# A Nanobody on the ParB/Sulfiredoxin Domain: Reading an Interface Residue by Residue

## The surface to be covered

What does a binder meet when it lands on this protein? The target is a ParB/Sulfiredoxin domain-containing protein from Microbacteriaceae, and the binder is a nanobody, a single antibody domain with three variable loops, CDR1 to CDR3. Everything said here about structure and binding is computed from models; no experiment has tested it.

Target sequence: MLWHPDPAAHDYDAAASYLALTIRAKDARRIADRLRAAKSTSFKAKDILRASALPLLPRDNPDVAKQLGRIAVGEPLSPCLIVRGDLAGGRPAQIADGYHRVCASNYIDEDADIPVRIVGL

Starting binder sequence: QVQLQESGGGLVQTGGSLRLSCKASGRTDSIWLMAWSRQAPGKQREFVASIFIDEGSTYYSGSVKGRFTVSRDNAKETVYLQMNDLKPEDSAVYYCAALGLRFSGGSTKMVLYWGRGTQVTVSS

Backbone model:
Amino acid sequence: MLWHPDPAAHDYDAAASYLALTIRAKDARRIADRLRAAKSTSFKAKDILRASALPLLPRDNPDVAKQLGRIAVGEPLSPCLIVRGDLAGGRPAQIADGYHRVCASNYIDEDADIPVRIVGL
Amino acid sequence: QVQLQESGGGLVQTGGSLRLSCKASGRTDSIWLMAWSRQAPGKQREFVASIFIDEGSTYYSGSVKGRFTVSRDNAKETVYLQMNDLKPEDSAVYYCAALGLRFSGGSTKMVLYWGRGTQVTVSS
Repeated sequence: MLWHPDPAAHDYDAAASYLALTIRAKDARRIADRLRAAKSTSFKAKDILRASALPLLPRDNPDVAKQLGRIAVGEPLSPCLIVRGDLAGGRPAQIADGYHRVCASNYIDEDADIPVRIVGL
Repeated sequence: QVQLQESGGGLVQTGGSLRLSCKASGRTDSIWLMAWSRQAPGKQREFVASIFIDEGSTYYSGSVKGRFTVSRDNAKETVYLQMNDLKPEDSAVYYCAALGLRFSGGSTKMVLYWGRGTQVTVSS
């Protein structure tokens, strides 16, 4: 699998829109700005799903299938944007952008290292 | 190992049709997805269409949806791309790709196979 070195500019806007469903829009934009400034790291696809408490979507999900097609032809995927969970507080990680890419990557190799940017709330 | 051989490219007028073939040979039993991509001069390679070998589900890029149809013949281990209503912007080298899984050392790994490509040229 090939990955772009950095998320696209619009991915941060998508992350902010997602977060704004559960926190104030001003705070969501602040988190997106912090994600933009964060260093790249990586986590395994299976660990991201488990930490996020999200299901592995089926391969025939239209958005997962689109990502699988991209992987098959060697198109680079955009790195994922994650908000760190709080194990003691019972809050899962949030995949603010890239859920379908995590699912597609897991089908290819559940141990695949997925490039991410990750910050706390 | 898997080898992929594309065929069926050529010169066609705008509005015409072509059918591309991709024959898989070798250890093909592990292939679960086959896809078509294309690359025009000076452009990045782009996804065209894919098909899941077992289920037969198909997926298309927006630029070809409604005009192109991907299909399979598992008995011949061949995937087809039927291209209708061709336009000059469809001119490109078309590549076949396959995703296979290989189990080795207690783990499953992705294996990607590529064909050599076939030229499609659509004249005005």

Residues are numbered sequentially along each chain shown, not by an antibody scheme.

The covered surface centers on a target helix running from P62 to V73. Its exposed face is mostly small and oily: A65, L68, G69, A72 and V73, with the positive charges of K66 and R70 among them. At one end lie R59 and D60, at the other G74 and E75. A second helix adds Y107 and I108.

How does the starting binder cover this? In CDR1, W32 lies against the target's R59, L68 and I108. In CDR2, F52 covers R59, A65 and L68, E55 forms a salt bridge with R59, and the side chain of Y59 hydrogen-bonds to the backbone of D60 while resting on A65. In CDR3, L99 meets A72 and I108, M110 meets I108, and L112 meets A72. The framework joins in too: S37, F47 and W114 gather around V73, and the backbone of F47 hydrogen-bonds to E75.

Each round below changes the parent sequence, meaning the best design so far. A mutation is carried forward only if the predicted binding improves.

## CDR3 along the helices

Problem: Position 101 sits in CDR3. Classify L to F at position 101 as affinity-enhancing, affinity-reducing or neutral toward the target.

Solution: Neutral, by prediction, so the parent sequence keeps L101. The leucine has no steady contact with the target, and the phenylalanine gains only a light touch on the target's R59. An aromatic ring can lie well against an arginine, but so slight a contact probably adds little.

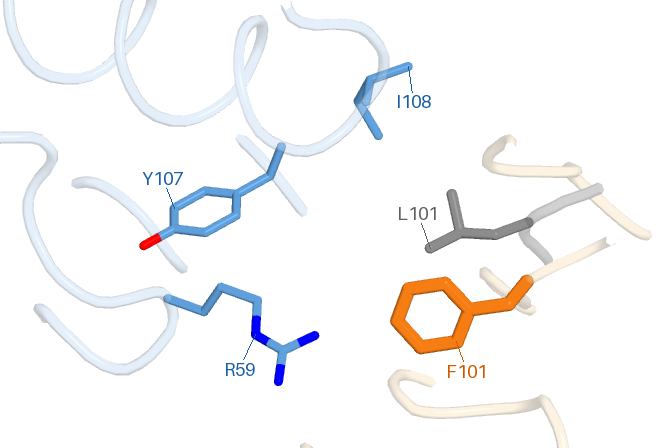
Close-up of L to F at binder position 101, with the old side chain gray, the new one orange, and the target's R59, Y107 and I108 blue. These views use one predicted model apiece and draw its polar contacts as dashes; the description keeps to bonds found in a majority of the models.

Problem: Further along CDR3, L112 is also oily. Can you tell whether L to R at position 112 damages the interface?

Solution: It likely does not; predicted binding plainly improves, and R112 joins the parent sequence. Both side chains rest on the target's A72, while L99, elsewhere in the loop, loses its contact with I108. So the gain doesn't come from a longer list of contacts. One inference is that arginine can lay its carbon chain on the alanine and still keep its charged end in polar surroundings, which leucine cannot do.

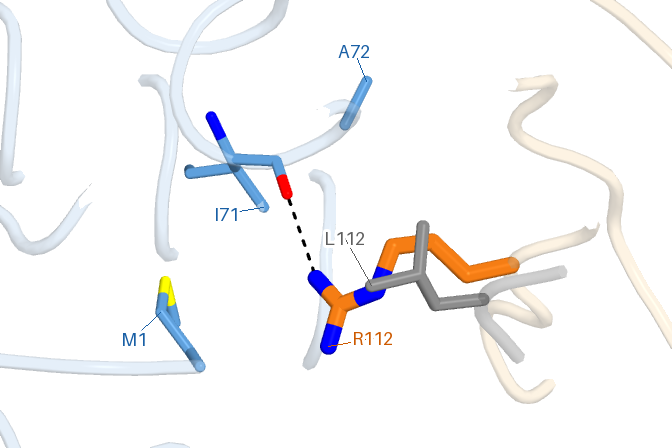
Close-up of L to R at binder position 112, with the target's M1, I71 and A72.

## CDR1 and CDR2 over the middle of the helix

Problem: Two small residues change together: A to N at position 35, in CDR1, and S to R at position 50, in CDR2. Relative to the parent sequence, is the pair expected to raise or lower binding?

Solution: To lower it, and by a large margin; neither mutation is kept. In the parent, A35 lightly touches the target's A72 and V73, and S50 lightly touches G69. With the pair in place, the model no longer settles on a credible way of docking, so there are no new contacts to interpret. Both replacements are larger and more polar or charged, which probably suits this close, oily stretch badly. The round cannot say which does more harm.

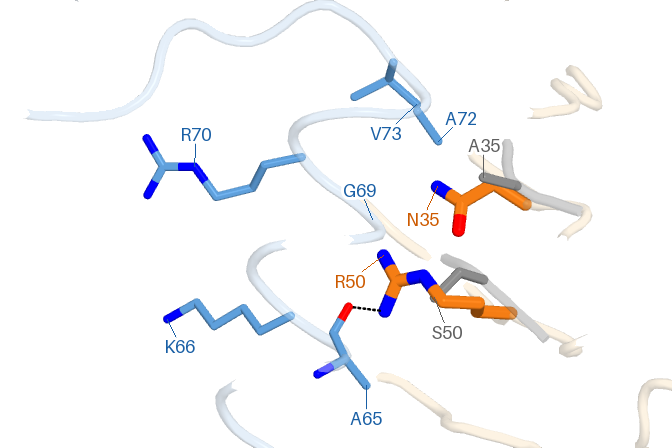
Close-up of A to N at binder position 35 and S to R at position 50, with the target's A65, K66, G69, R70, A72 and V73.

Problem: At the edge of CDR2, Y59 lies near the start of the target's helix. If Y becomes R at position 59, is the result a stronger or weaker binder?

Solution: Weaker, with a large predicted drop, so Y59 stays. In the parent, the tyrosine makes slight contact with the target's P62. With arginine, the docking is no longer predicted with any confidence. A likely reason is charge: the target's K66 is close by, and two positive groups repel.

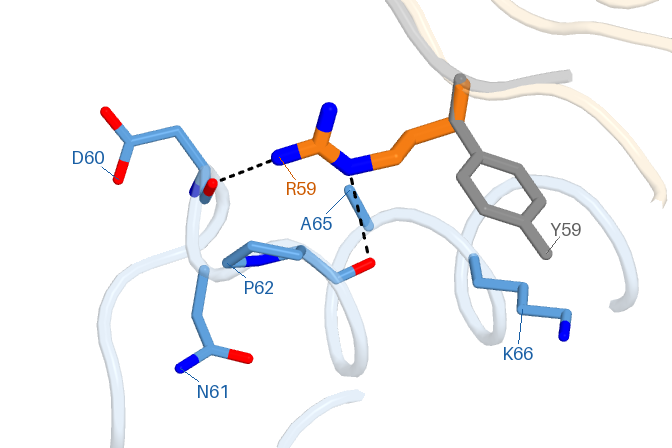
Close-up of Y to R at binder position 59, with the target's D60, N61, P62, A65 and K66.

Problem: Now a pair that trims side chains in two loops: W to F at position 32, in CDR1, and R to A at position 112, in CDR3. Is predicted binding worse or better?

Solution: Worse, so W32 and R112 both remain. The tryptophan covers the target's R59 and L68, whereas the smaller phenylalanine keeps only R59. At position 112, arginine's contact with A72 disappears, since alanine is too short to make a steady one. Lost coverage at both sites fits the result, but the two shares cannot be separated.

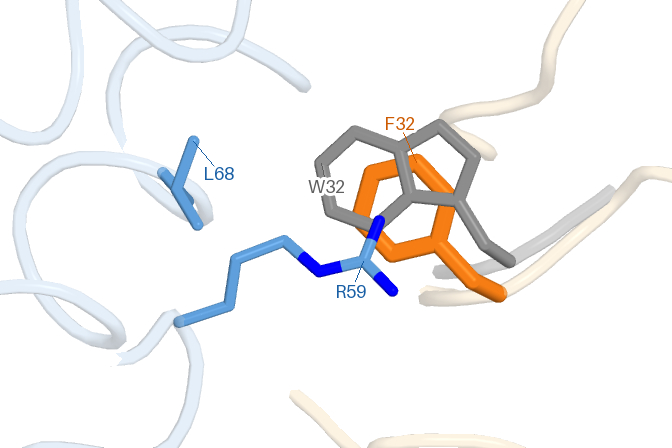
Close-up of W to F at binder position 32, with the target's R59 and L68.

Problem: L33 in CDR1 and A97 in CDR3 both face the middle of the helix. What do L to I at position 33 and A to Y at position 97, made together, do to the strength of the complex?

Solution: They weaken it severely, according to the prediction, and neither is kept. In the parent, L33 grazes the target's L68 and A72, and A97 sits against V73. The double variant has no reliable predicted docking. Isoleucine is about as large and oily as leucine, while tyrosine is far bulkier than alanine, so crowding at position 97 is the more natural suspicion. It remains a suspicion, because the mutations were not tried separately.

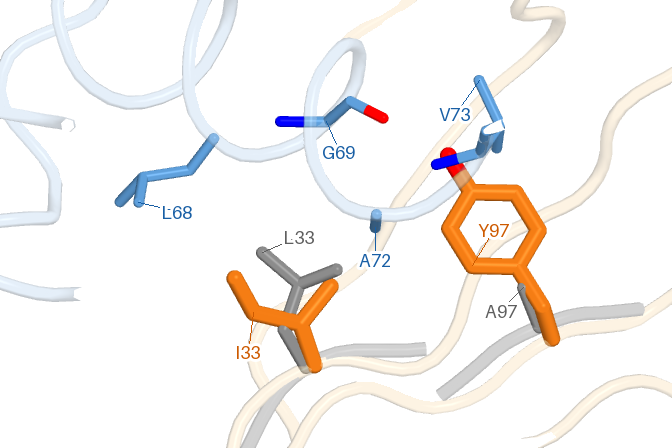
Close-up of L to I at binder position 33 and A to Y at position 97, the variant laid onto the earlier design's pose, with the target's L68, G69, A72 and V73.

## The CDR2 edge and position 112

Problem: Two sites already met change again: Y to V at position 59 and R to K at position 112. Classify the pair as affinity-enhancing, affinity-reducing or neutral.

Solution: Neutral, as modeled, and the parent sequence stands. V59 settles against the target's A65 and K66, a fuller contact than tyrosine's brush with P62. K112 keeps the positive charge but only skims I71, A72 and G74. A gain at one site may be offsetting a loss at the other, or both changes may matter little; the pair alone cannot tell us.

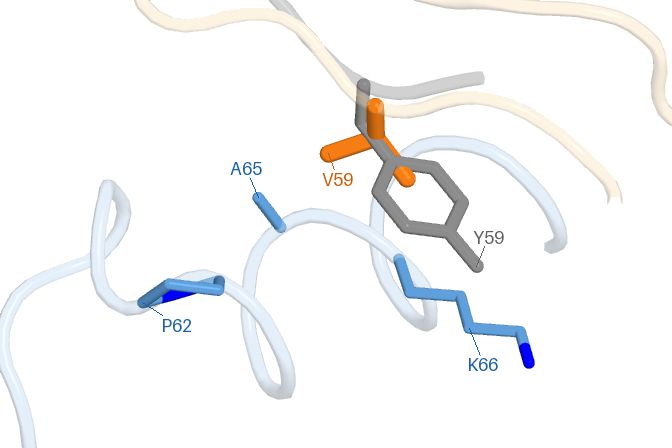
Close-up of Y to V at binder position 59, with the target's P62, A65 and K66.

Problem: What if position 112 becomes oily again, but branched? Does R to I at position 112 damage the interface?

Solution: Yes, predicted binding suffers, and R112 stays. Yet the contacts look richer: I112 rests on both I71 and A72 of the target, and L99 regains I108. More oily contact is evidently not what the prediction rewards here. As with the original leucine, the likely shortfall is the missing polar, charged end.

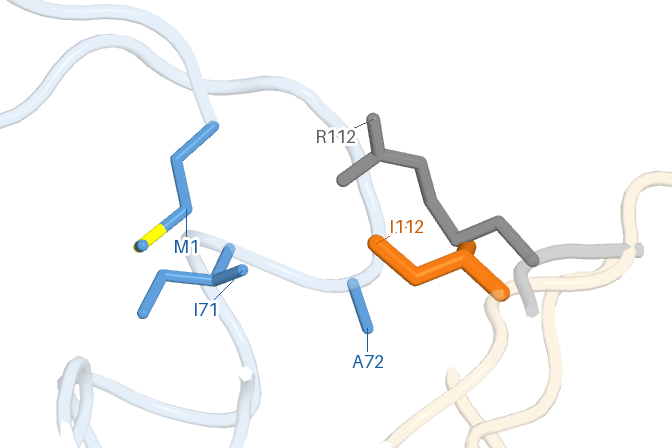
Close-up of R to I at binder position 112, with the target's M1, I71 and A72.

Problem: S57, in CDR2, sits close to the target's acidic D60. Would S to H at position 57 raise or lower binding?

Solution: Neither; predicted binding is about the same, and S57 is retained. The serine only grazes D60, and the larger histidine rests against it more fully. That extra contact brings no visible benefit, perhaps because it lies at the rim, where water competes for polar groups.

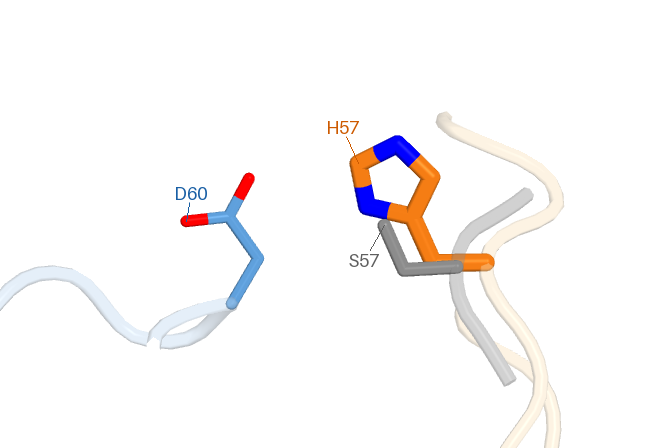
Close-up of S to H at binder position 57, with the target's D60.

Problem: Back in CDR1, L33 changes alone, from L to E. Is the result a stronger or weaker binder?

Solution: Much weaker, by prediction, so L33 remains. Leucine lightly touches the target's L68 and A72, both oily. With glutamate, no trustworthy docking emerges. A negative charge facing such a surface would have to give up water for little in return, which is a reasonable explanation for the drop.

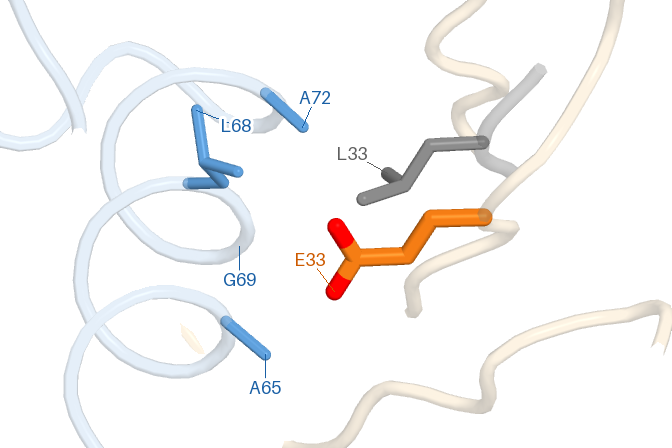
Close-up of L to E at binder position 33, with the target's A65, L68, G69 and A72.

Problem: Arginine returns at position 59, this time with a smaller neighbor: S to G at position 57 together with Y to R at position 59. Is predicted binding worse or better?

Solution: Worse, and the parent sequence is unchanged. G57 loses the serine's faint contact with D60. R59 of the binder does lie against the target's A65 and K66, but that puts two positive charges close together. The repulsion is a plausible cause, in line with the earlier trial of arginine alone, though the glycine's share stays unknown.

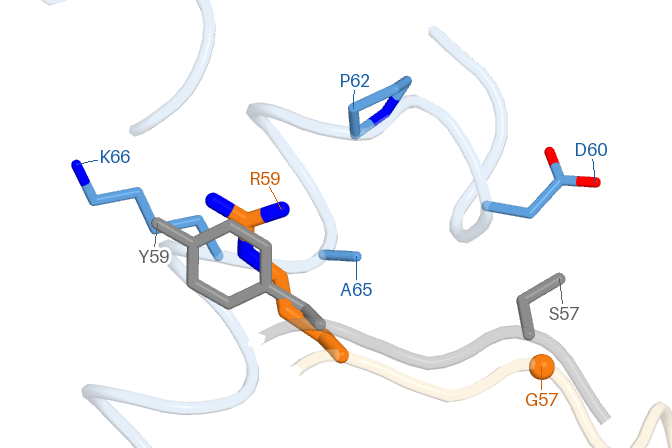
Close-up of S to G at binder position 57 and Y to R at position 59, with the target's D60, P62, A65 and K66.

## CDR3 on the second helix, CDR2 on the first

Problem: M110, in CDR3, meets the target's second helix. What does M to V at position 110 do to the strength of the complex?

Solution: It strengthens it, by a plain predicted margin, and V110 enters the parent sequence. Both side chains rest on the target's I108, so the contacts themselves don't explain the gain. Valine is oily like methionine but more compact, and may simply fit better against the isoleucine.

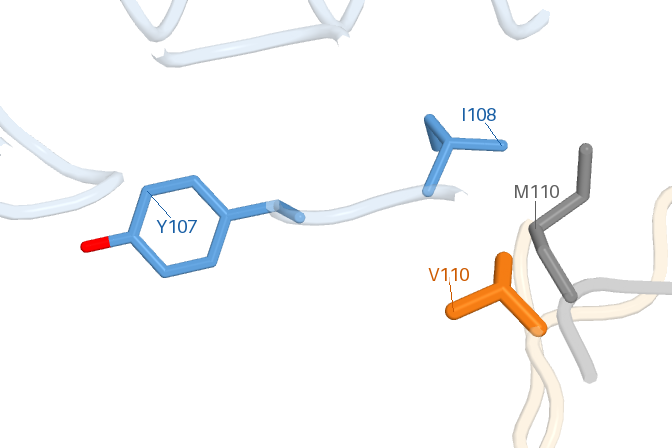
Close-up of M to V at binder position 110, with the target's Y107 and I108.

Problem: F52 is a large CDR2 contact. Classify F to W at position 52 as affinity-enhancing, affinity-reducing or neutral.

Solution: Strongly affinity-reducing, by prediction, so F52 stays. W52 keeps the target's R59, A65 and L68 and adds D60, and F47, A97 and L99 also pick up contacts. But E55 loses its salt bridge with R59, and W114 loses G74. The bulkier ring may be disturbing that charged pair, a loss the added contacts would not repay.

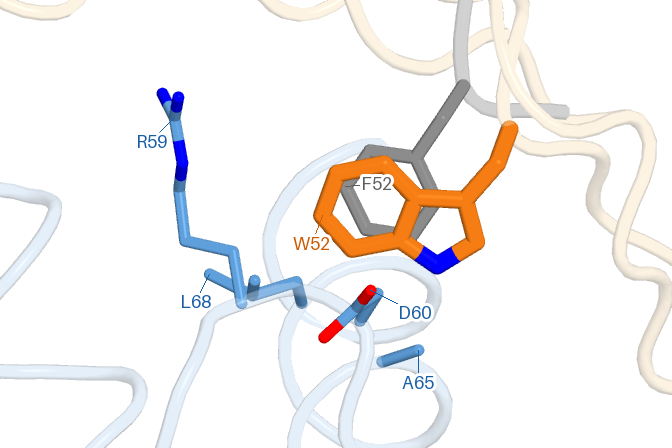
Close-up of F to W at binder position 52, with the target's R59, D60, A65 and L68.

Problem: A35 changes once more, now alone, from A to P. Does this damage the interface?

Solution: Yes, binding is predicted to suffer, and A35 remains. The contacts give little warning. P35 sits more firmly on the target's A72 and V73, S57 gains a hydrogen bond to D60, and R112 gains one to the backbone of A72; only W114's contact with G74 is lost. The contacts don't account for the result, though proline's extra size in a close-fitting place may contribute.

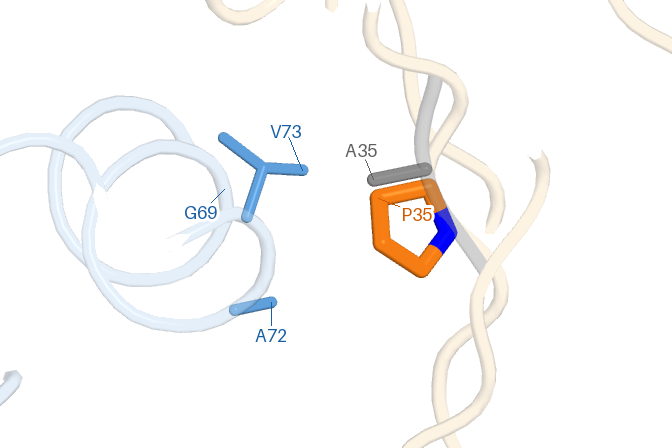
Close-up of A to P at binder position 35, with the target's G69, A72 and V73.

Problem: Two CDR2 rings give way to smaller side chains: F to L at position 52 and Y to T at position 59. Is the pair expected to raise or lower binding?

Solution: To raise it, plainly, and both mutations are carried forward. L52 stays on the target's R59 and adds D60, but gives up A65 and L68. T59 gives up tyrosine's hydrogen bond to the backbone of D60 and its contact with P62, keeps A65 and reaches K66. Meanwhile L33 gains L68 and G69, and F47 gains R70. Smaller side chains may let neighboring residues sit closer. The credit belongs to the pair, since neither was tried alone.

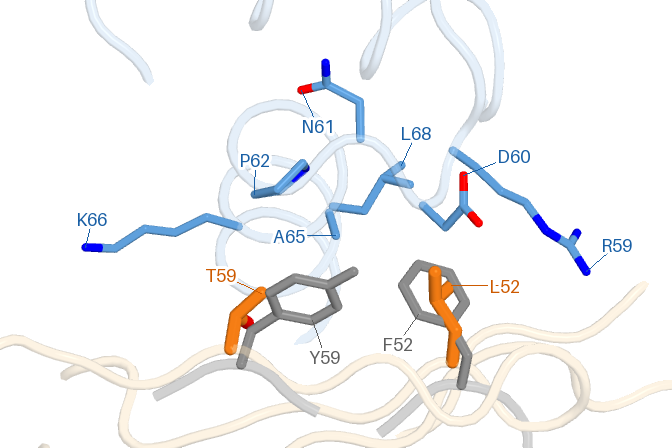
Close-up of F to L at binder position 52 and Y to T at position 59, with the target's R59, D60, N61, P62, A65, K66 and L68.

Problem: With T59 in place, what about T to W at position 59: a stronger or weaker binder?

Solution: Weaker, as predicted, so T59 stays. Threonine rests on the target's A65 and K66; tryptophan only skims P62 and K66. L33 also loses G69, and F47 loses R70. The large ring seems to find no good seat here and may hold its neighbors off. Size is not the whole story, since tyrosine served in the earlier parent, beside F52.

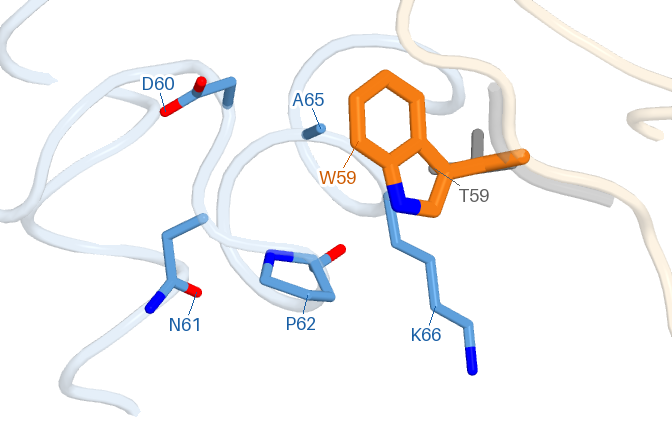
Close-up of T to W at binder position 59, with the target's D60, N61, P62, A65 and K66.

## What this target wants from a binder

The overall best design carries L52, T59, V110 and R112, and its predicted binding is far better than the starting binder's.

Final binder sequence: QVQLQESGGGLVQTGGSLRLSCKASGRTDSIWLMAWSRQAPGKQREFVASILIDEGSTTYSGSVKGRFTVSRDNAKETVYLQMNDLKPEDSAVYYCAALGLRFSGGSTKVVRYWGRGTQVTVSS

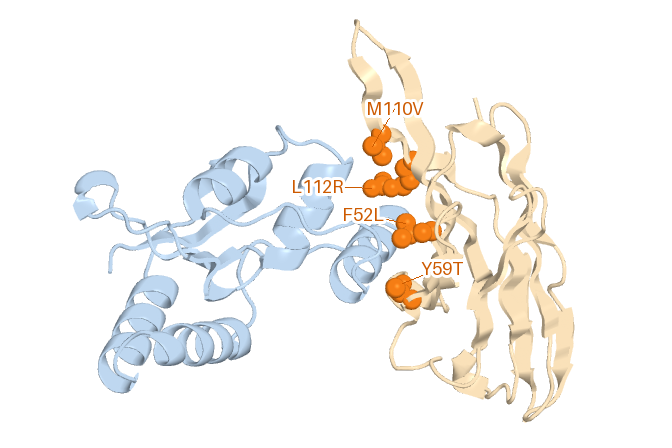
The whole final complex, target pale blue and binder pale orange, with the side chains that differ from the start as orange spheres.

What do the predictions favor? Over the target's small, oily helix face, they favor close-fitting, uncharged side chains: leucine at 33 and alanine at 35. Glutamate at 33 and proline at 35 each lose ground alone; the asparagine, isoleucine and A97Y results come from pairs, so they warn less precisely.

Near R59 and D60, W32 offers broad cover and E55 a matching charge. At position 52, leucine does well alongside T59, while tryptophan does badly. Position 59, near K66, favors a modest, uncharged side chain such as threonine; arginine and tryptophan are best avoided.

In CDR3, a compact oily residue suits position 110 against I108. Position 112 favors arginine, which in the final model also hydrogen-bonds to the backbone of I71; leucine and isoleucine do less well, and lysine held level only in a pair. At the helix's far end, S37, F47 and W114 cover V73 throughout the design and were never varied.

The broader lesson is that counting contacts is not enough: several variants here gain contacts and still lose predicted binding.